The target was a TlpA family protein disulfide reductase from a candidate division KSB1 bacterium.

Target sequence: MEKTDIWRFQMKKSRMLGLIVFISAISLTACSGNGEGRAQDAEKSATQAEYNTKYNFMTKLLDNSDVRLEDFRGKVVIVDLWDTWCPPCRMEIPHFIELYSVYKDAGFIMLGLAFGQEGMPAVLSFIQEYGINYLNGLVNEDVIAKLGQPQGIPTTFVFDQNGNIYKKYVGYREKSVFEADIKSLLKL

Starting minibinder: PDSYEILYKFMKKLYDDKDISEKNKKDIKYFMKKLKELKKQGKAPPDNPEFQEFHREFWQYMNQ

In silico complex, binder last:
């Protein structure tokens, strides 16, 4: 299989985004500065723990909104690289559904990033069929640049509250492995 | 759905792609045949080390 055949299908969505006609920029140059109090917010931000930007990828969620890893600062994040045709990926997904249900209110974020090698319709259909309750988006070039090309899927990254990789797993893992990591980082 | 059937259907789509090279068509046919042999062993994919190695090989083939 030539690599371009699969990536050609994925590239179609990128070219479609480039054809969106822009409603003219609503100019915000008519400025009304309300800048008081912002200096105190900046000082408060400067005393927060350092966030690791080395792995701070940006990609699209399936609703086409932007997401960056740093958007989840202060939370434990599991990022799962997967695809619809991947049997061991499918075996892990019920674990992530359950973990998110249990830990979402304790500061846990679950994020699936699909390669989409069968196309977006297959990803959306899978999410609906499995009742996936957590965030999903797509692997793009920035995800690969920041996290590396995985040696196989599933590949799962566990990030601490400051964007550091706590653990990386290649291949299937049981729920208890991820749960131990979540509990350790959340101090439960 | 059957995990082996899901993967087989994906390989079949690749095999039937009108733009597939003869080399890749031959390689995909090899993977499809091997997958059928692994299915006959009757073990679920997480419990089958041969399947785990096969799946890693197929992933690497897809991403070279």
């Amino acid at each position: 299989m030539e690599k371009t055949d699969i990536w050609r299908f994925q590239m179609k969505k990128s070219r479609m985004l480039g054809l969106i006609v822009f409603i003219s920029a609503i100019s915000l140059t008519a400025c009304s500065g309300n800048g008081e109090g912002r200096a105190q917010d900046a000082e408060k931000s400067a005393t927060q723990a350092e966030y690791n930007t080395k792995y701070n990828f940006m990609t699209k969620l399936l609703d086409n909104s932007d997401v960056r890893l740093e958007d989840f600062r202060g939370k434990v994040v599991i990022v799962d690289l997967w695809d619809t045709w991947c049997p061991p990926c499918r075996m892990e997904i019920p674990h992530f559904i359950e973990l998110y249900s249990v830990y979402k209110d304790a500061g846990f974020i679950m994020l699936g990033l699909a390669f989409g090698q069968e196309g977006m319709p297959a990803v959306l259909s899978f999410i609906q069929e499995y009742g996936i309750n957590y965030l999903n988006g797509l692997v793009n070039e920035d995800v690969i640049a920041k996290l590396g090309q995985p040696q196989g899927i599933p590949t799962t990254f566990v990030f601490d509250q400051n964007g550091n990789i706590y653990k990386k797993y290649v291949g299937y893992r049981e729920k208890s492995v991820f749960e131990a990591d979540i509990k350790s980082l959340l101090k439960l | 759905p059957d995990s082996y059937e899901i993967l087989y259907k994906f390989m079949k789509k690749l095999y039937d792609d009108k733009d597939i090279s003869e080399k890749n068509k031959k390689d995909i046919k090899y993977f499809m045949k091997k997958l059928k042999e692994l299915k006959k062993q009757g073990k679920a994919p997480p419990d089958n080390p041969e399947f785990q190695e096969f799946h890693r090989e197929f992933w690497q083939y897809m991403n070279q």

All structures and binding outcomes here were computed, and none was measured in an assay.

Predicted binding with W59K in the binder worsened sharply. In helix 3, W59 had packed against target W85, F115, P150, G152 and I153 and hydrogen-bonded to the P150 backbone. The mutant could not be placed reliably, probably because a flexible, charged lysine cannot stand in for a broad ring on this mostly nonpolar patch.

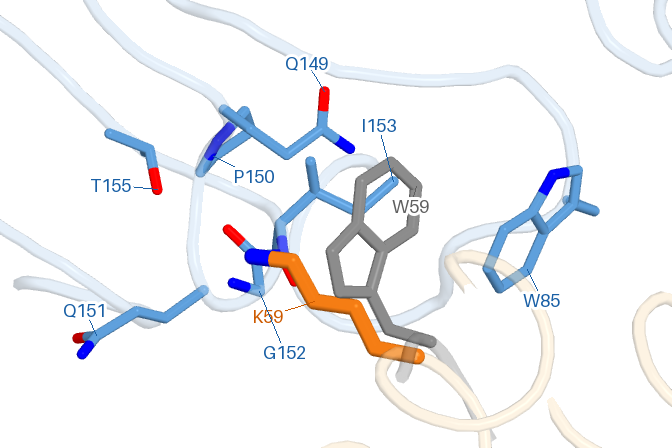
W59K overlaid on the earlier pose near target W85, P150 and I153, with the old side chain gray, the new one orange and target residues blue. The close-ups each come from a single predicted structure, whose polar contacts are dashed; the text follows the consensus of the predictions, so the two can differ.

After F10Y, the binder was expected to bind more loosely. F10, in helix 1, had rested on target W85, Q117 and E118. Tyrosine kept W85 and E118, lost Q117 and hydrogen-bonded to target Q10. The binder shifted and gained contacts with target T4 and I6, so the contacts alone did not explain the decline. The starting sequence remained the working design.

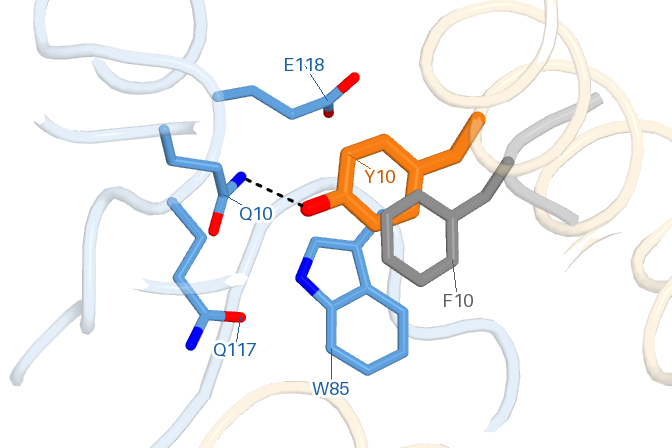
F10Y beside target Q10, W85, Q117 and E118.

The K13P mutant's modelled binding was far weaker than that of the working design. Binder K13 had formed a salt bridge with target E118, and no dependable pose emerged with proline. Proline lacks both the charge and a backbone NH, so it may have disrupted helix 1 as well as the bridge.

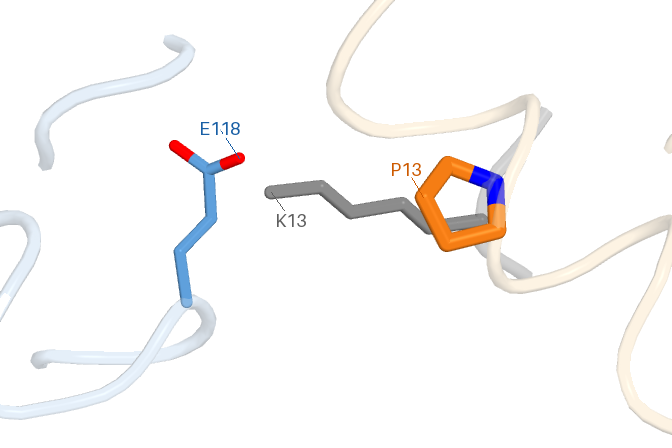
K13P overlaid on the earlier pose, with target E118.

P1Q+H55F was a large predicted improvement and became the working design. Binder position 1 only grazed the target, at E129 before and R90 after. In helix 3, H55 had packed against target W85, C86, P88 and I153, and F55 kept all four and added P87. The pose shifted: binder P46 gained target P87 and P88 but lost Y172, binder D47 reached target M91, and binder L7 left target P87. A nonpolar ring plausibly suited this hydrophobic site better than histidine, though neither substitution was tried alone.

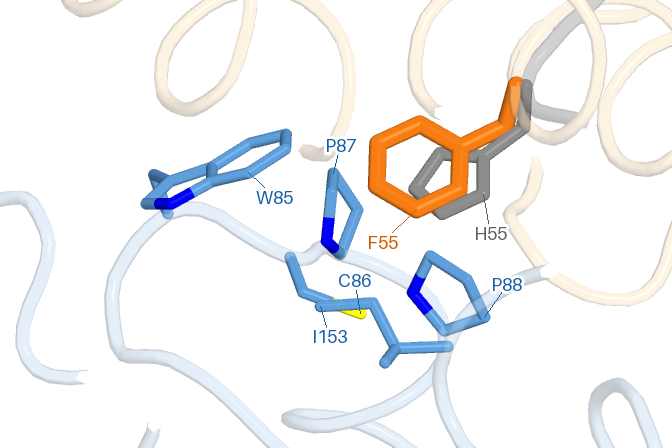
H55F among target W85, C86, P87, P88 and I153, with the old binder overlaid on the new pose.

With F10Y made on this new background, the predicted interaction gained strength, and the substitution was kept. Both rings packed against target W85 and E118. The additions lay elsewhere: binder L7 regained target P87, while binder L14 and Y61 met target Q10 and K3. Since the same substitution had earlier been unfavorable, its effect seemed to depend on how the rest of the binder sat.

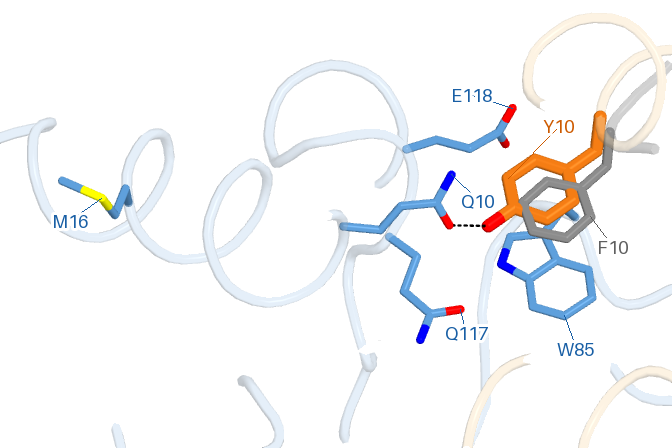
F10Y with target Q10, W85, Q117 and E118.

Computed binding with F55M+Q60K worsened greatly, leaving no reliable pose. Binder F55 had lain against target W85 through P88 and I153, and binder Q60, also in helix 3, had hydrogen-bonded to the target Q151 backbone. Methionine lacks a flat ring and lysine replaces an amide with a charge, so either could have been responsible.

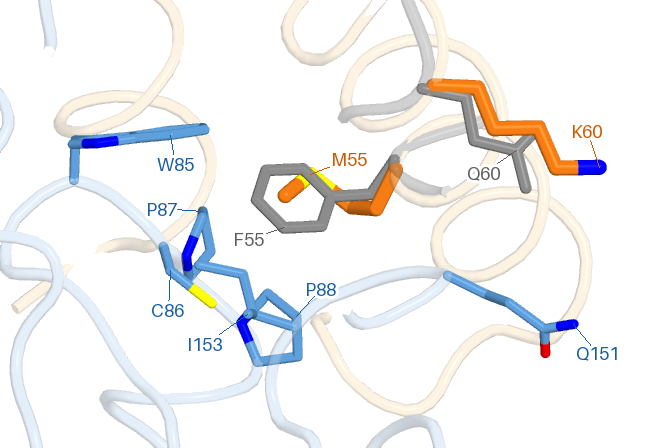
F55M+Q60K overlaid on the earlier pose near target W85, P88, Q151 and I153.

After P46R, the binder was predicted to bind much more loosely. P46, in the loop before helix 3, had nestled against target P87, P88 and M91. The mutant's placement was uncertain. A long, charged arginine probably fitted this nonpolar surface poorly, and the loop may also have needed proline's rigidity.

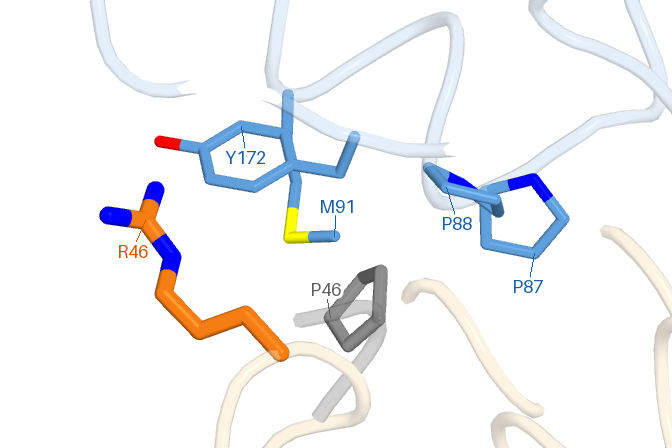
P46R near target P87, P88, M91 and Y172.

For R56Y+F58Y, modelled binding was far weaker than the working design's, with no trustworthy pose. In helix 3, R56 had only brushed target Q151 and V170, whereas F58 had packed against target W85. A poorly accommodated hydroxyl at 58 or a bulky ring at 56 might explain the loss, but the two were not separated.

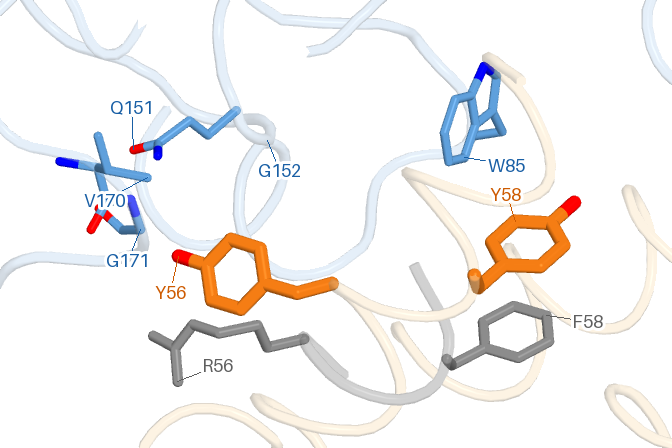
R56Y+F58Y near target W85, Q151 and V170.

N24T+F55L was a large predicted regression and could not be positioned with confidence. N24, in helix 2, had hydrogen-bonded to the target E2 backbone and touched target E2 and I6. Threonine is branched and has no side-chain amide, while leucine at binder position 55 offers target W85 through P88 less flat surface than phenylalanine. Either change could have contributed.

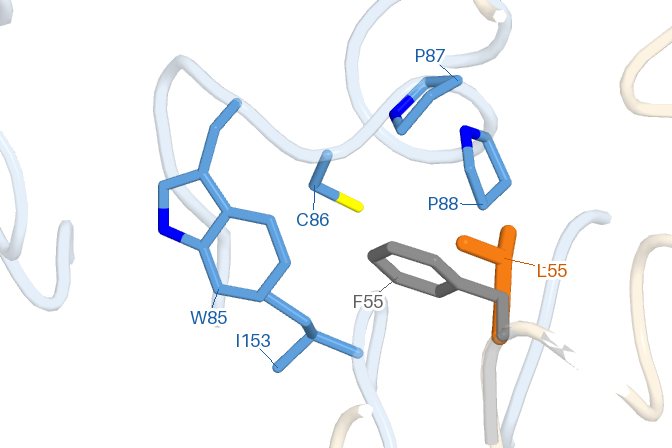
F55L overlaid on the earlier pose among target W85, C86, P87, P88 and I153.

The W59R mutant lost much of the working design's predicted binding strength. No credible pose remained to replace tryptophan's packing on target W85, F115, P150, G152 and I153 or its bond to the P150 backbone. Arginine has a planar end and donates hydrogen bonds, so those features apparently could not compensate for losing a large, neutral ring.

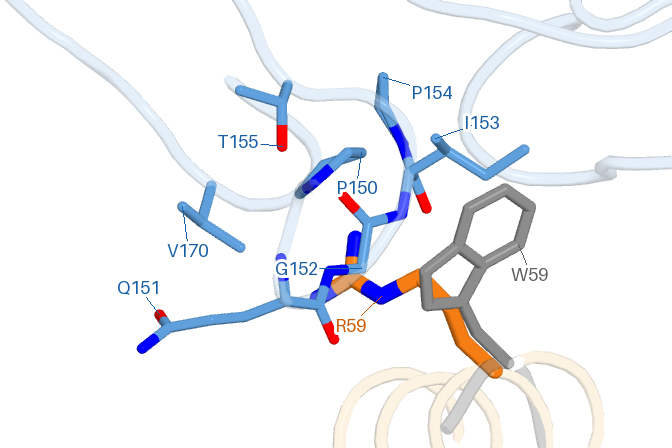
W59R overlaid on the earlier pose near target P150, G152 and I153.

Predicted binding with Q64A held about steady, and the working design was unchanged. The binder's C-terminal Q64 had hydrogen-bonded through its backbone to target T4. Alanine made no lasting contact, and binder L14 lost target Q10, suggesting that these peripheral contacts contributed little.

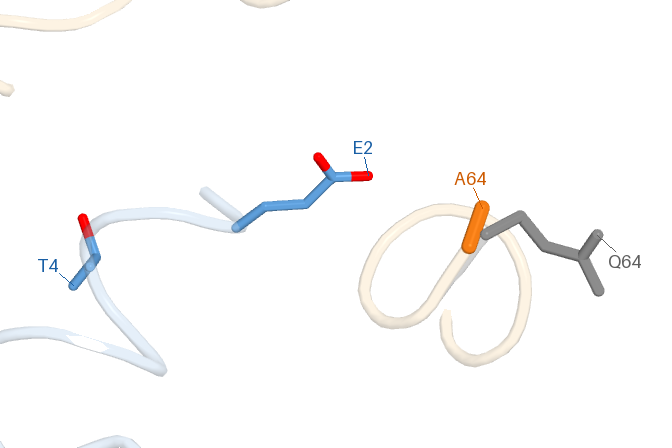
Q64A with target E2 and T4.

After F55I, the binder was expected to bind far more loosely, and its pose was unresolved. This substitution isolated binder position 55, where phenylalanine had covered target W85, C86, P87, P88 and I153. Isoleucine is hydrophobic but smaller and β-branched, so the site seemed to need an aromatic shape, consistent with the methionine and leucine mutants.

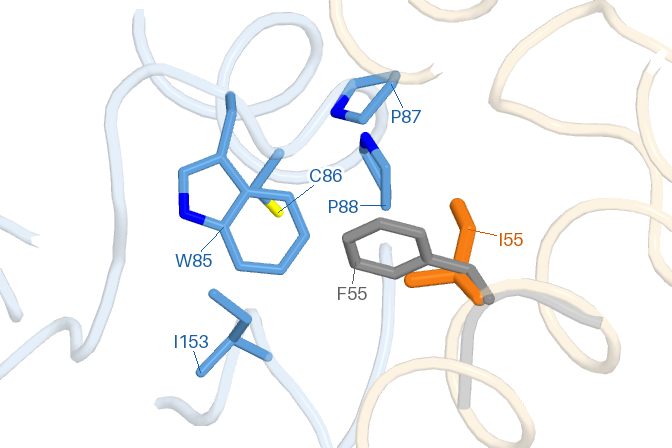
F55I overlaid on the earlier pose among target W85, C86, P87, P88 and I153.

The modelled binding of K13R+Y61I was roughly on par with the working design's, and the pair was not kept. Arginine preserved the salt bridge to target E118. In helix 3, Y61 had packed against target K3 and I6, but isoleucine held no stable contact. Binder Y10 gained a hydrogen bond to target Q117, while binder L14, D17 and N24 lost target Q10, K13 and I6, respectively. The target's N-terminal segment again appeared to matter little, although gains and losses may have cancelled.

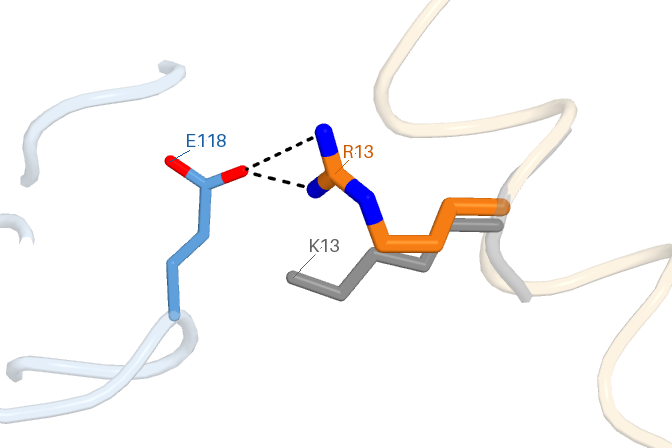
K13R beside target E118.

R56K+W59K was a steep regression in predicted binding, with no convincing pose. R56K kept the charge of a binder residue that had only skimmed target Q151 and V170. W59K removed the ring lying against target W85 and I153, and its earlier result alone suggested it was enough to explain the loss.

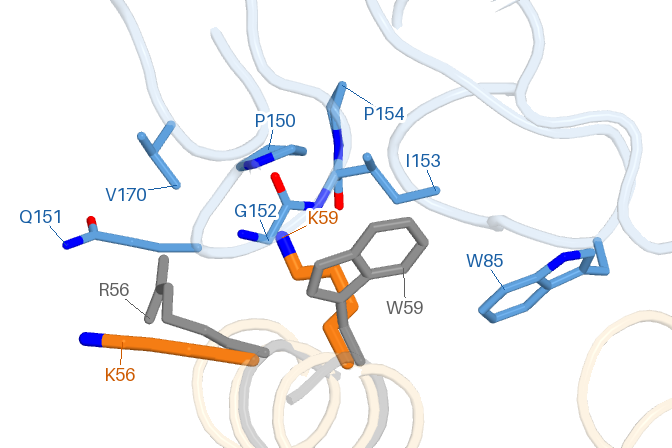
R56K+W59K overlaid on the earlier pose near target W85, P150, I153 and V170.

The predicted interaction gained strength with M62K, which was carried forward. Near the end of helix 3, M62 had packed against target I6, whereas lysine made only glancing contact with target Q117. Binder L14, D17 and N24 also lost their contacts with target Q10, K13 and I6. These changes did not explain the gain, though lysine may suit a position at the edge of the interface.

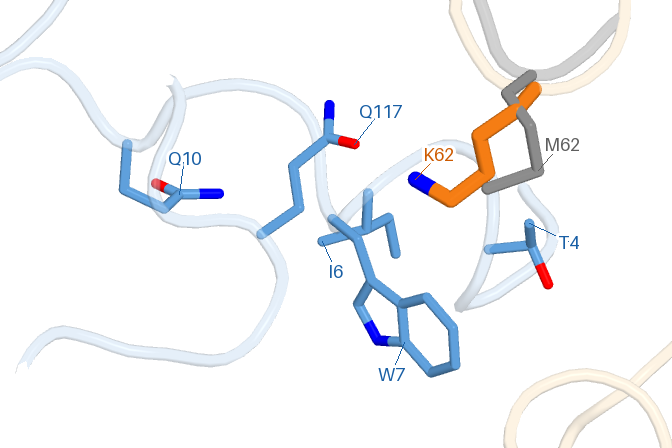
M62K with target I6, Q10 and Q117.

The best design overall carried P1Q+F10Y+H55F+M62K. It had a confidently modelled interface and was predicted to bind far better than the start.

Final sequence: QDSYEILYKYMKKLYDDKDISEKNKKDIKYFMKKLKELKKQGKAPPDNPEFQEFFREFWQYKNQ

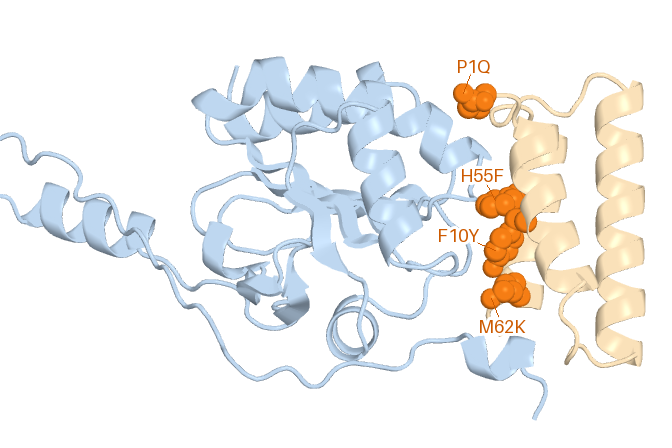
The final complex, with the target pale blue, the binder pale orange and side chains differing from the start as orange spheres.

The predictions favored a binder that covered target W85 through P88 and the loop around I153 with large aromatic side chains, above all F55 and W59, the latter also bonding to the target P150 backbone. Binder I6, L7, Y10 and F58 surrounded target W85, with tyrosine preferred at 10 only after P1Q+H55F. Binder P46 supplied a compact, rigid contact with target P87, P88 and M91. At the rim, binder Q52 and Q60 hydrogen-bonded to the target Y172 and Q151 backbones, and binder N63 to target Q117, though their individual value was not established. Contacts with the target's N-terminal segment appeared largely dispensable, and lysine was preferred to methionine at binder position 62. The predictions argued against positive charges at binder positions 46 and 59, aliphatic replacements at 55, and proline at 13 within helix 1.